User: The target is a carboxymuconolactone decarboxylase-like domain-containing protein, and the binder is an antibody Fv.

Target sequence: MSDIVKEFNDYRAKMNDKILADNNKIVKRIFNLDTNAFQAGALDKKTKELLGLVASTVLRCDDCVKYHLEASYNEGITKEEISEALGIATLVGGTIVIPHLRRAHEYWDAIEHHNSQG

Starting design: VH: EVQLVQSGAEVKEPGSSVKVSCKASGGSFSDSAFSWVRQAPGQGLEWMGVIILIYGVANYAQKFQGRVTITADESTTTVYMELSSLRSDDTALYYCARLYETDDDDNPGSLFFDPWGQGTLVTVSS VL: AIRMTQSPSSLSASVGDRVTITCRASQSILFFVNWYQQKPGKAPKVLIYGADILESGVPSRFSGSGSGTDFTLTISRLQPEDFATYYCQQTKDRPYSFGGGTKVEIK

Predicted structure:
């Protein structure tokens, strides 16, 4: 069984390094804002990651969904909570979201498998 | 321009609590965030937590969760850190620092600590 | 929590030497690294933020580089006033952890 969680994380890290090596100010500003936005503030980090997950799913950004699923898992968010959040995203985005919903569930199962291999 | 002045050194018994103050002057207090960082003798820097005044919330490192409370009094522009159930390994120099977010055109949104208070030595005797 | 491993823990160098201090993060922190200087009996002072940006008033002999997990502070020509302990810090995720420090001693 391939470790698609490790594969994605390695790819993301490598390509983030490449993007940032370009020293593009617009890109660096977006990374600053993103990092700051997902720290706990008036909303806790758990809530912010679920908001990111729902927004990413509506936008149909599979890589964003993968990121927020793992961030949610690390905050202790349960499968039941994830399923409910994805349901809201599917309602808001309509049936065009369904292919991305399938991939989201596949990736969540992969996250659980990845972390059970202690 | 912004200055942070901390309360004086304290000697405490194990099991007691300490409350250190950090008076801010200059700049806008209510728009700021402040962290507490400690340094045990001969050791490095250890982040304890932050208070974000615009939201009125505090967030703590897991190690200190349940023992530390960070609060603020806007009328006196003072931030407080209270550490309870003191142990001998809590002996350290306790710093307050403003968590500064850059707003310049080139690099908005970067975070660092500036300025720092002078530090408050808390000694927990056995 | 993100761990920052800093090396060396101490070094001795002569005035004029090129000094390099490294910091490794336990996971990618992109460019969210700060470097601080702490002189004996003083609070830390920020030198570099965002991995490679010099704070105002910091001499140009200080430089930072790196991204992802590996970061470097370089002093191109060590001066007597650079005797201090240097700390890296990540601001990618709370707790905003520091490296263990590097004490720079003038030979």
């Amino acid at each position: 069984m391939s470790d698609i969680v490790k594969e994605f994380n390695d790819y993301r890290a490598k390509m983030n390094d490449k993007i940032l090596a370009d020293n593009n100010k617009i890109v660096k500003r977006i990374f600053n804002l993103d990092t700051n936005a997902f720290q706990a503030g008036a909303l806790d980090k758990k809530t912010k990651e679920l908001l990111g997950l729902v927004a990413s799913t509506v936008l149909r950004c599979d890589d964003c969904v993968k990121y927020h699923l793992e961030a949610s898992y690390n905050e202790g968010i349960t499968k039941e909570e994830i399923s409910e959040a994805l349901g809201i995203a599917t309602l808001v985005g309509g049936t065009i979201v369904i292919p991305h919903l399938r991939r989201a569930h596949e990736y969540w199962d992969a996250i659980e498998h990845h972390n059970s291999q202690g | 321009e912004v200055q942070l002045v901390q309360s004086g050194a304290e000697v405490k018994e194990p099991g007691s609590s300490v409350k250190v103050s950090c008076k801010a002057s200059g700049g806008s207090f209510s728009d700021s965030a402040f962290s507490w960082v400690r340094q045990a003798p001969g050791q490095g820097l250890e982040w304890m937590g932050v208070i974000i005044l615009i939201y009125g919330v505090a967030n703590y490192a897991q190690k200190f969760q349940g023992r530390v409370t960070i609060t603020a009094d806007e009328s006196t522009t003072t931030v407080y850190m209270e550490l309870s159930s003191l142990r001998s390994d809590d002996t350290a120099l306790y710093y307050c620092a403003r968590l500064y977010e850059t707003d310049d055109d080139d690099n908005p949104g970067s975070l660092f600590f500036d300025p720092w208070g002078q530090g408050t030595l808390v000694t927990v005797s056995s | 929590a993100i761990r920052m491993t800093q090396s060396p823990s101490s070094l001795s160098a002569s005035v004029g030497d090129r000094v390099t201090i490294t910091c490794r993060a336990s996971q990618s922190i992109l460019f969210f690294v700060n470097w601080y200087q702490q002189k004996p009996g003083k609070a830390p002072k920020v030198l570099i933020y965002g991995a490679d940006i010099l704070e105002s008033g910091v001499p140009s002999r200080f430089s930072g580089s790196g991204s992802g997990t590996d970061f470097t502070l370089t002093i191109s020509r060590l001066q007597p006033e650079d005797f201090a302990t240097y700390y890296c810090q990540q601001t990618k995720d709370r707790p905003y952890s520091f490296g263990g420090g590097t004490k720079v001693e003038i030979k």

Where is the site?

Model: It is mostly helical, spanning target residues from R12 to N36, plus K45, Y67 and a loop from Q39 to A42. Numbering runs sequentially along each chain, without an antibody scheme. All structures and outcomes here are computer predictions, not measurements.

User: How does a mutant with heavy-chain G109T and light-chain R94M fare?

Model: It scores below the starting design, which remains the current lead. Originally, the backbone of G109 in CDR-H3 hydrogen-bonds to target N36, while R94 in CDR-L3 hydrogen-bonds to target Q39 and A40. The mutant cannot be placed reliably, and either change could be responsible.

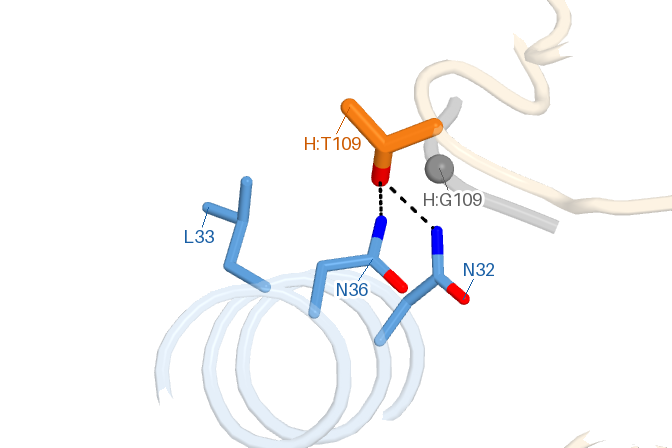
Heavy-chain G109T is shown near target N32, L33 and N36, with the old residue gray, the new orange and the target blue. Dashes in these pictures mark polar contacts in a single prediction; some don't hold up in repeat predictions, and the text doesn't count them.

User: What about heavy-chain Y55N and L111K with light-chain R94L?

Model: Predicted binding is greatly reduced. Y55 in CDR-H2 rests against target G41 and A42, which a small asparagine may cover poorly. But L111 grazes target N36 and R94 holds the target loop too, and with the new pose uncertain, the cause stays open.

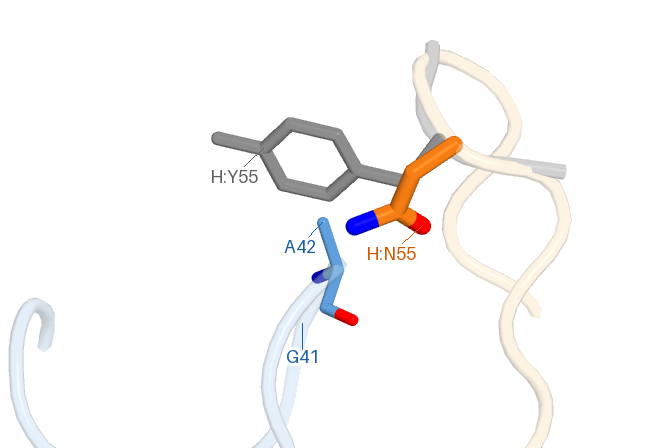
Heavy-chain Y55N is shown by target G41 and A42, with the mutant laid onto the earlier design's pose.

User: And heavy-chain L111K alone?

Model: The mutant is less likely to bind, by the model. This CDR-H3 leucine only brushes target N36, and the lysine version has no dependable placement, so contacts don't explain the drop. Perhaps a charge here unsettles the binder's loop.

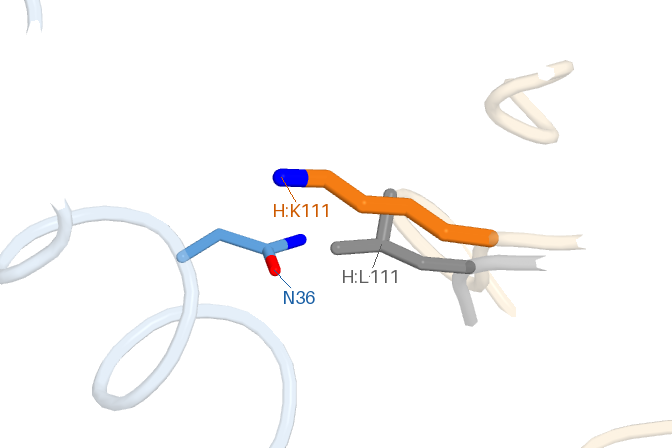
Heavy-chain L111K is shown beside target N36.

User: Suppose L111K comes with heavy-chain A58P and S110N?

Model: That scores below the current lead. Position 58 makes no lasting contact either way, 110 still skims target N32, and K111 grazes target N36 and Q39. Elsewhere, heavy-chain V57 loses target G41, and light-chain L30 and F32 lose target N16 and F31, respectively, suggesting a looser fit.

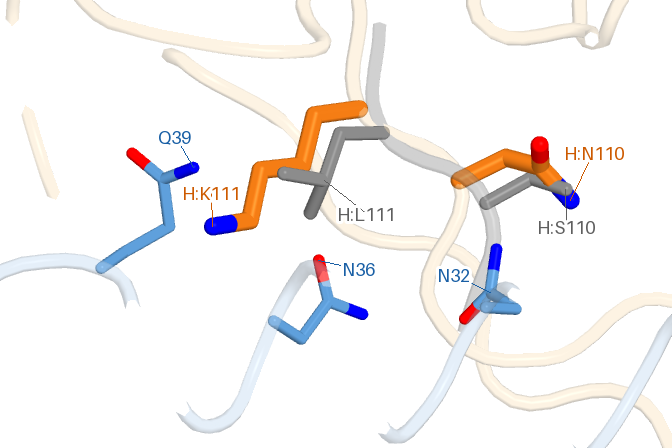
Heavy-chain L111K and S110N are shown near target N32, N36 and Q39.

User: What do light-chain R94F and Y96V do?

Model: They reduce predicted binding. In the current lead, R94 hydrogen-bonds to the target loop and nearby Y96 lightly meets target Q39. The mutant's position is unresolved, and the two effects can't be separated.

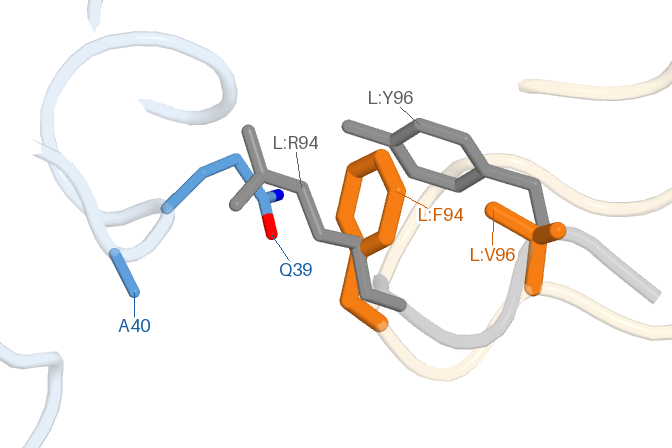
Light-chain R94F and Y96V are shown by target Q39 and A40.

User: How about light-chain L30R?

Model: By the model, it is far less likely to bind. L30 in CDR-L1 nestles against target N16, L20 and F31. No trustworthy pose emerges with arginine, whose charge probably suits this largely hydrophobic patch poorly.

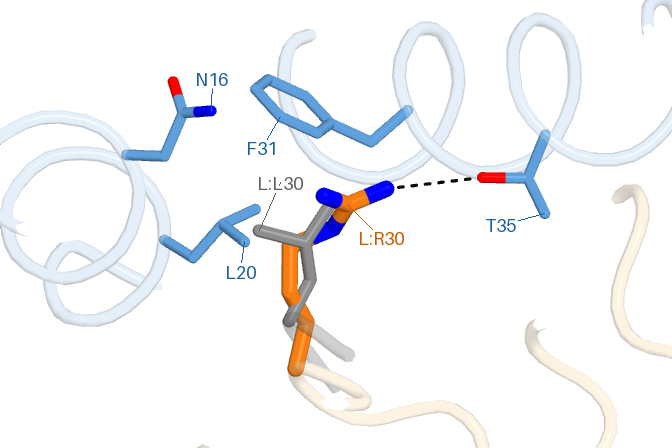
Light-chain L30R is shown among target N16, L20, F31 and T35.

User: What happens with heavy-chain I52L, D106H and G109E?

Model: Predicted binding is essentially unchanged, so the current lead stays. E109 keeps the backbone bond to target N36, adds a salt bridge to R29 and touches L33. However, H106 gives up aspartate's salt bridge to target K25, and heavy-chain D105 loses its bond to R29. Position 52 still skims target A40 and G41. Gains and losses may cancel.

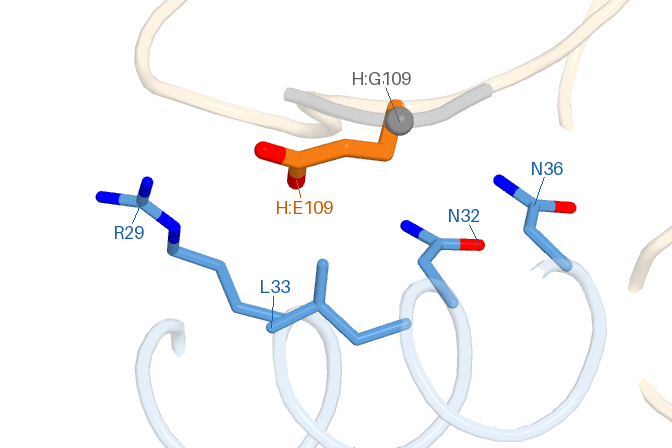
Heavy-chain G109E is shown with target R29, N32, L33 and N36.

User: And light-chain F31K with D52E?

Model: This pair scores far below the current lead. Light-chain F31 lies against target L20, K28, F31 and N32, whereas D52 in CDR-L2 hardly reaches K28. Trading the ring for a positive charge beside a target lysine is the likelier cause, though the change isn't isolated and the pose is uncertain.

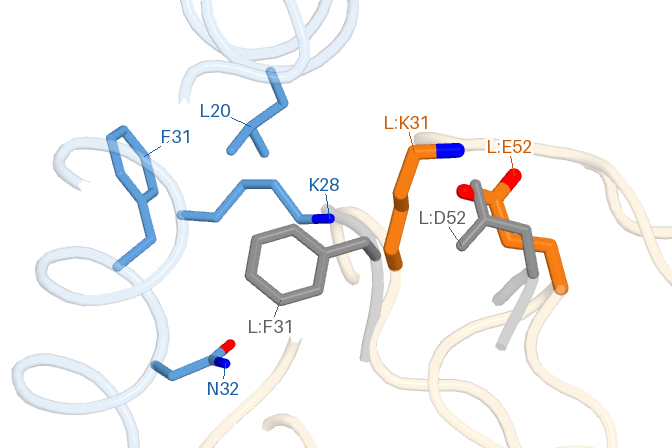
Light-chain F31K and D52E are shown near target L20, K28, F31 and N32.

User: What does light-chain F32Q do?

Model: It improves predicted binding and becomes the current lead. The CDR-L1 phenylalanine leans on target F31, N32 and T35 without hydrogen bonding. Glutamine bonds to both N32 and T35, and heavy-chain S110 gains a bond to N32. This spot seems to prefer a polar partner for the target's amide and hydroxyl groups.

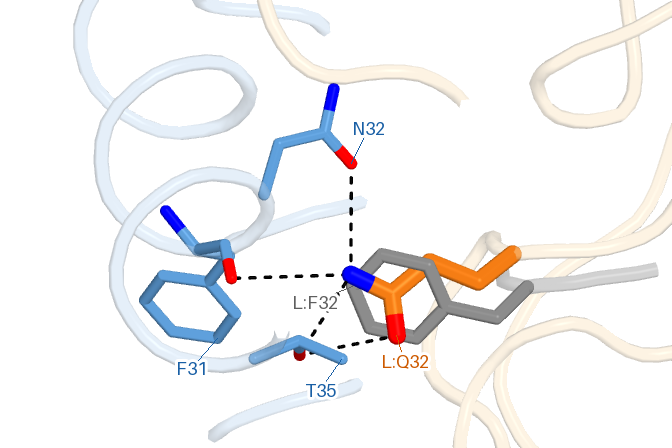
Light-chain F32Q is shown beside target F31, N32 and T35.

User: What if that design takes heavy-chain P108F and light-chain S28Y?

Model: The mutant scores above the current lead and replaces it. F108 keeps proline's contact with target R29 and backbone bond to N32, and also reaches hydrophobic L33. Where S28 makes no steady contact, Y28 lies along target A13, N16 and D17 and hydrogen-bonds to D17. Both rings cover more surface, and either or both could account for the gain.

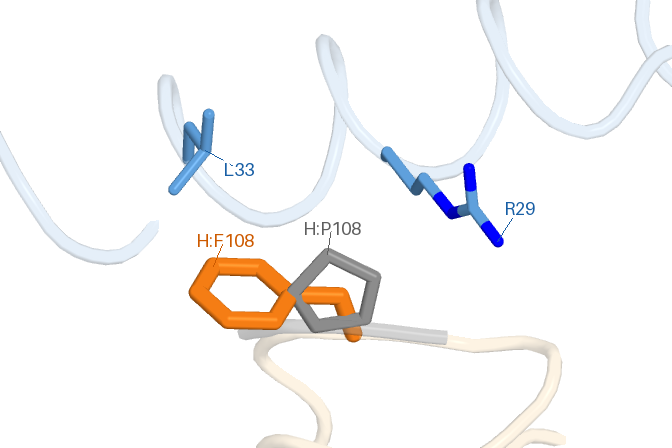
Heavy-chain P108F is shown with target R29 and L33.

User: How do heavy-chain G109S and light-chain F31Y compare?

Model: Predicted binding is sharply reduced. The current lead's G109 bonds to target N36, and its F31 sits against target L20, K28 and N32. Either added hydroxyl might fit poorly, but the model cannot settle on a pose that would tell.

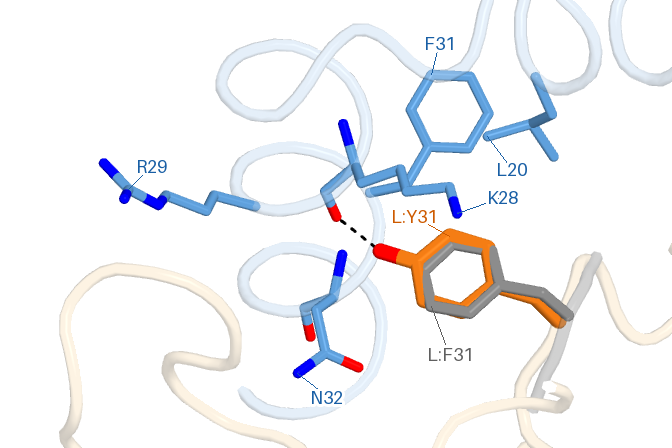
Light-chain F31Y is shown among target L20, K28, R29, F31 and N32.

User: What about heavy-chain F108L and L111V with light-chain F31V?

Model: Together they score far below the current lead. L108 preserves the ring's contacts, but V111 loosens from target N36, and V31 only grazes target L20, losing K28 and N32. Light-chain Q32 and D93 lose bonds to target T35 and Q39, respectively. Heavy-chain E101 gains one to N36 and light-chain S67 to D17, apparently too little to offset the smaller side chains.

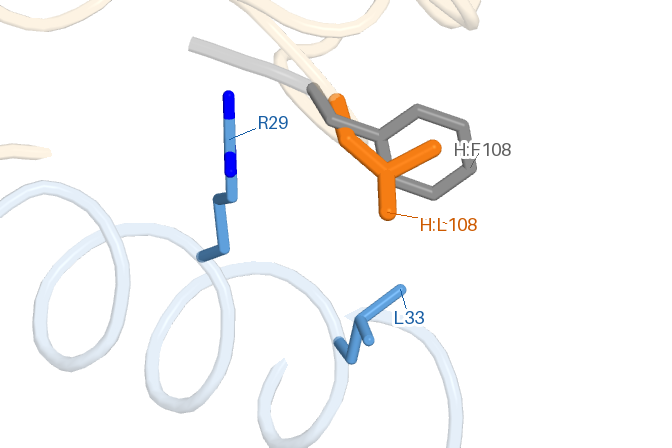
Heavy-chain F108L is shown beside target R29 and L33.

User: And heavy-chain G109H and S110Y with light-chain L30W?

Model: This mutant is much less likely to bind, by the model. In the current lead, G109 and S110 bond to target N36 and N32, while L30 meets target L20 and F31. The bulkier replacements may crowd the interface, but no reliable structure singles one out.

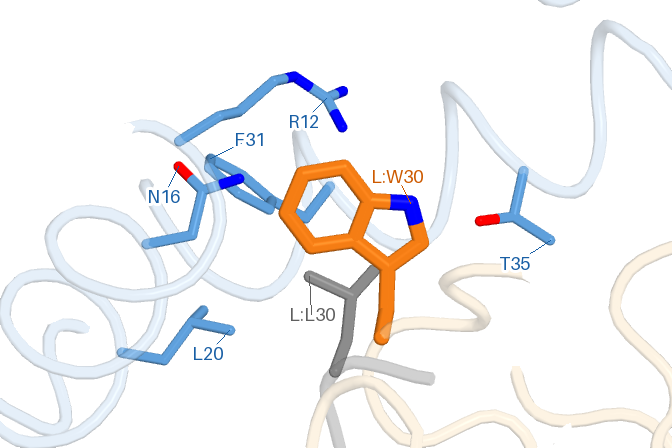
Light-chain L30W is shown near target R12, N16, L20, F31 and T35.

User: What comes of light-chain L30F, Q32H and R94F?

Model: Predicted binding is improved, making this the current lead. F30 keeps leucine's contacts with target L20 and F31 and adds N16, plausibly filling the patch better. H32 retains the hydrogen bond to target T35 and rests against N32 without bonding to it. F94 gives up arginine's hydrogen bonds and lies against target Q39 and A40. No change can take sole credit, but R94F, which scores lower alongside Y96V, is at least tolerated here.

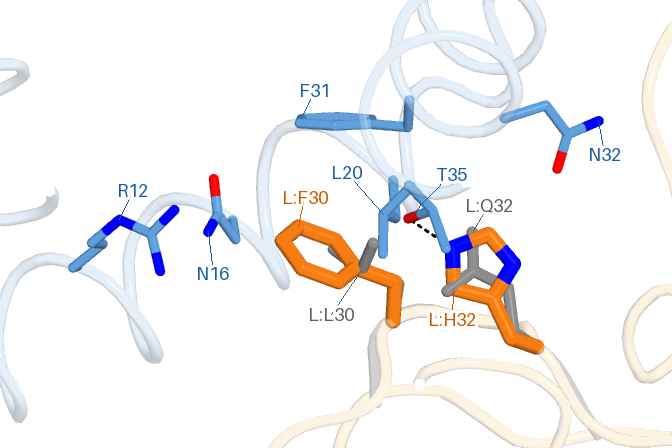
Light-chain L30F and Q32H are shown with target R12, N16, L20, F31, N32 and T35.

User: How about light-chain T91P, K92E and Y96V?

Model: The mutant scores below the current lead and is set aside. In CDR-L3, marginal contacts at 91 and 92 become backbone bonds to target Q39, and E92 also bonds to T35. Light-chain H32 and S67 gain bonds to target N32 and D17, respectively. Yet V96 leaves Q39, light-chain D93 loses its bond there, and light-chain F31 parts from target F31. Extra hydrogen bonds don't guarantee a better prediction.

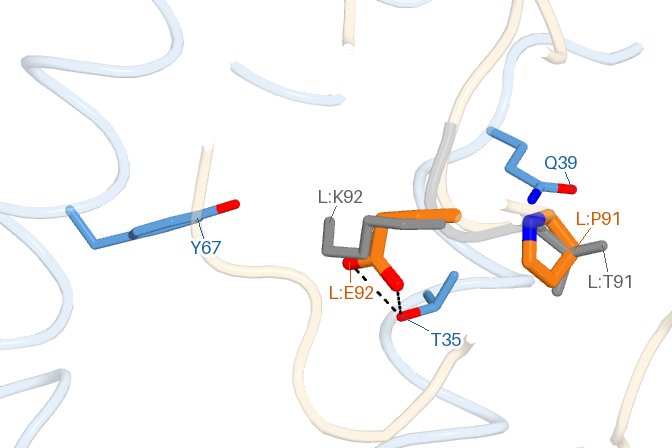
Light-chain K92E and T91P are shown by target T35, Q39 and Y67.

User: Which design is best overall?

Model: The one carrying heavy-chain P108F and light-chain S28Y, L30F, F32H and R94F. It scores far above the start, with a confidently predicted interface.

Final design: VH: EVQLVQSGAEVKEPGSSVKVSCKASGGSFSDSAFSWVRQAPGQGLEWMGVIILIYGVANYAQKFQGRVTITADESTTTVYMELSSLRSDDTALYYCARLYETDDDDNFGSLFFDPWGQGTLVTVSS VL: AIRMTQSPSSLSASVGDRVTITCRASQYIFFHVNWYQQKPGKAPKVLIYGADILESGVPSRFSGSGSGTDFTLTISRLQPEDFATYYCQQTKDFPYSFGGGTKVEIK

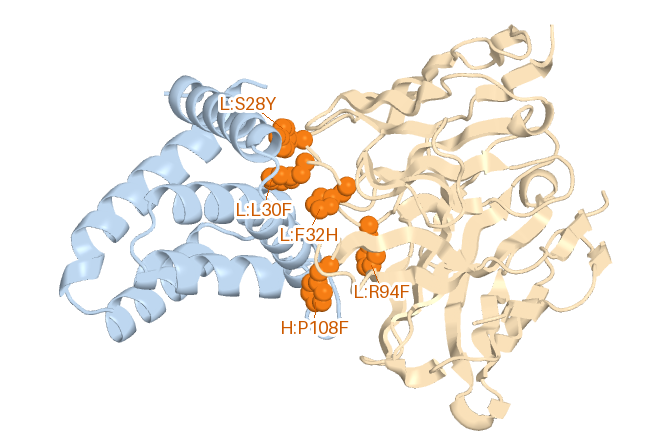
The whole final complex is shown with the target pale blue, the binder pale orange and side chains that differ from the start as orange spheres.

User: So what does this target want from a binder?

Model: The predictions favor hydrophobic side chains at light-chain 30 and 31, both phenylalanine in the best design, against target L20 and F31. Beside them, light-chain 32 does well with a polar residue that bonds to target T35. Rings at light-chain 28 and heavy-chain 108 extend coverage to target D17 and L33, though their benefit is seen only jointly.

Around that core, heavy-chain G109 and S110 bond to target N36 and N32, and heavy-chain D106 and light-chain D93 pair with target K25 and K45. Heavy-chain Y55 and V57 and light-chain F94 cover the target loop.

The predictions most clearly disfavor arginine at light-chain 30 and lysine at heavy-chain 111. Every mutant replacing light-chain F31 or Y96 also scores lower, although always alongside other changes.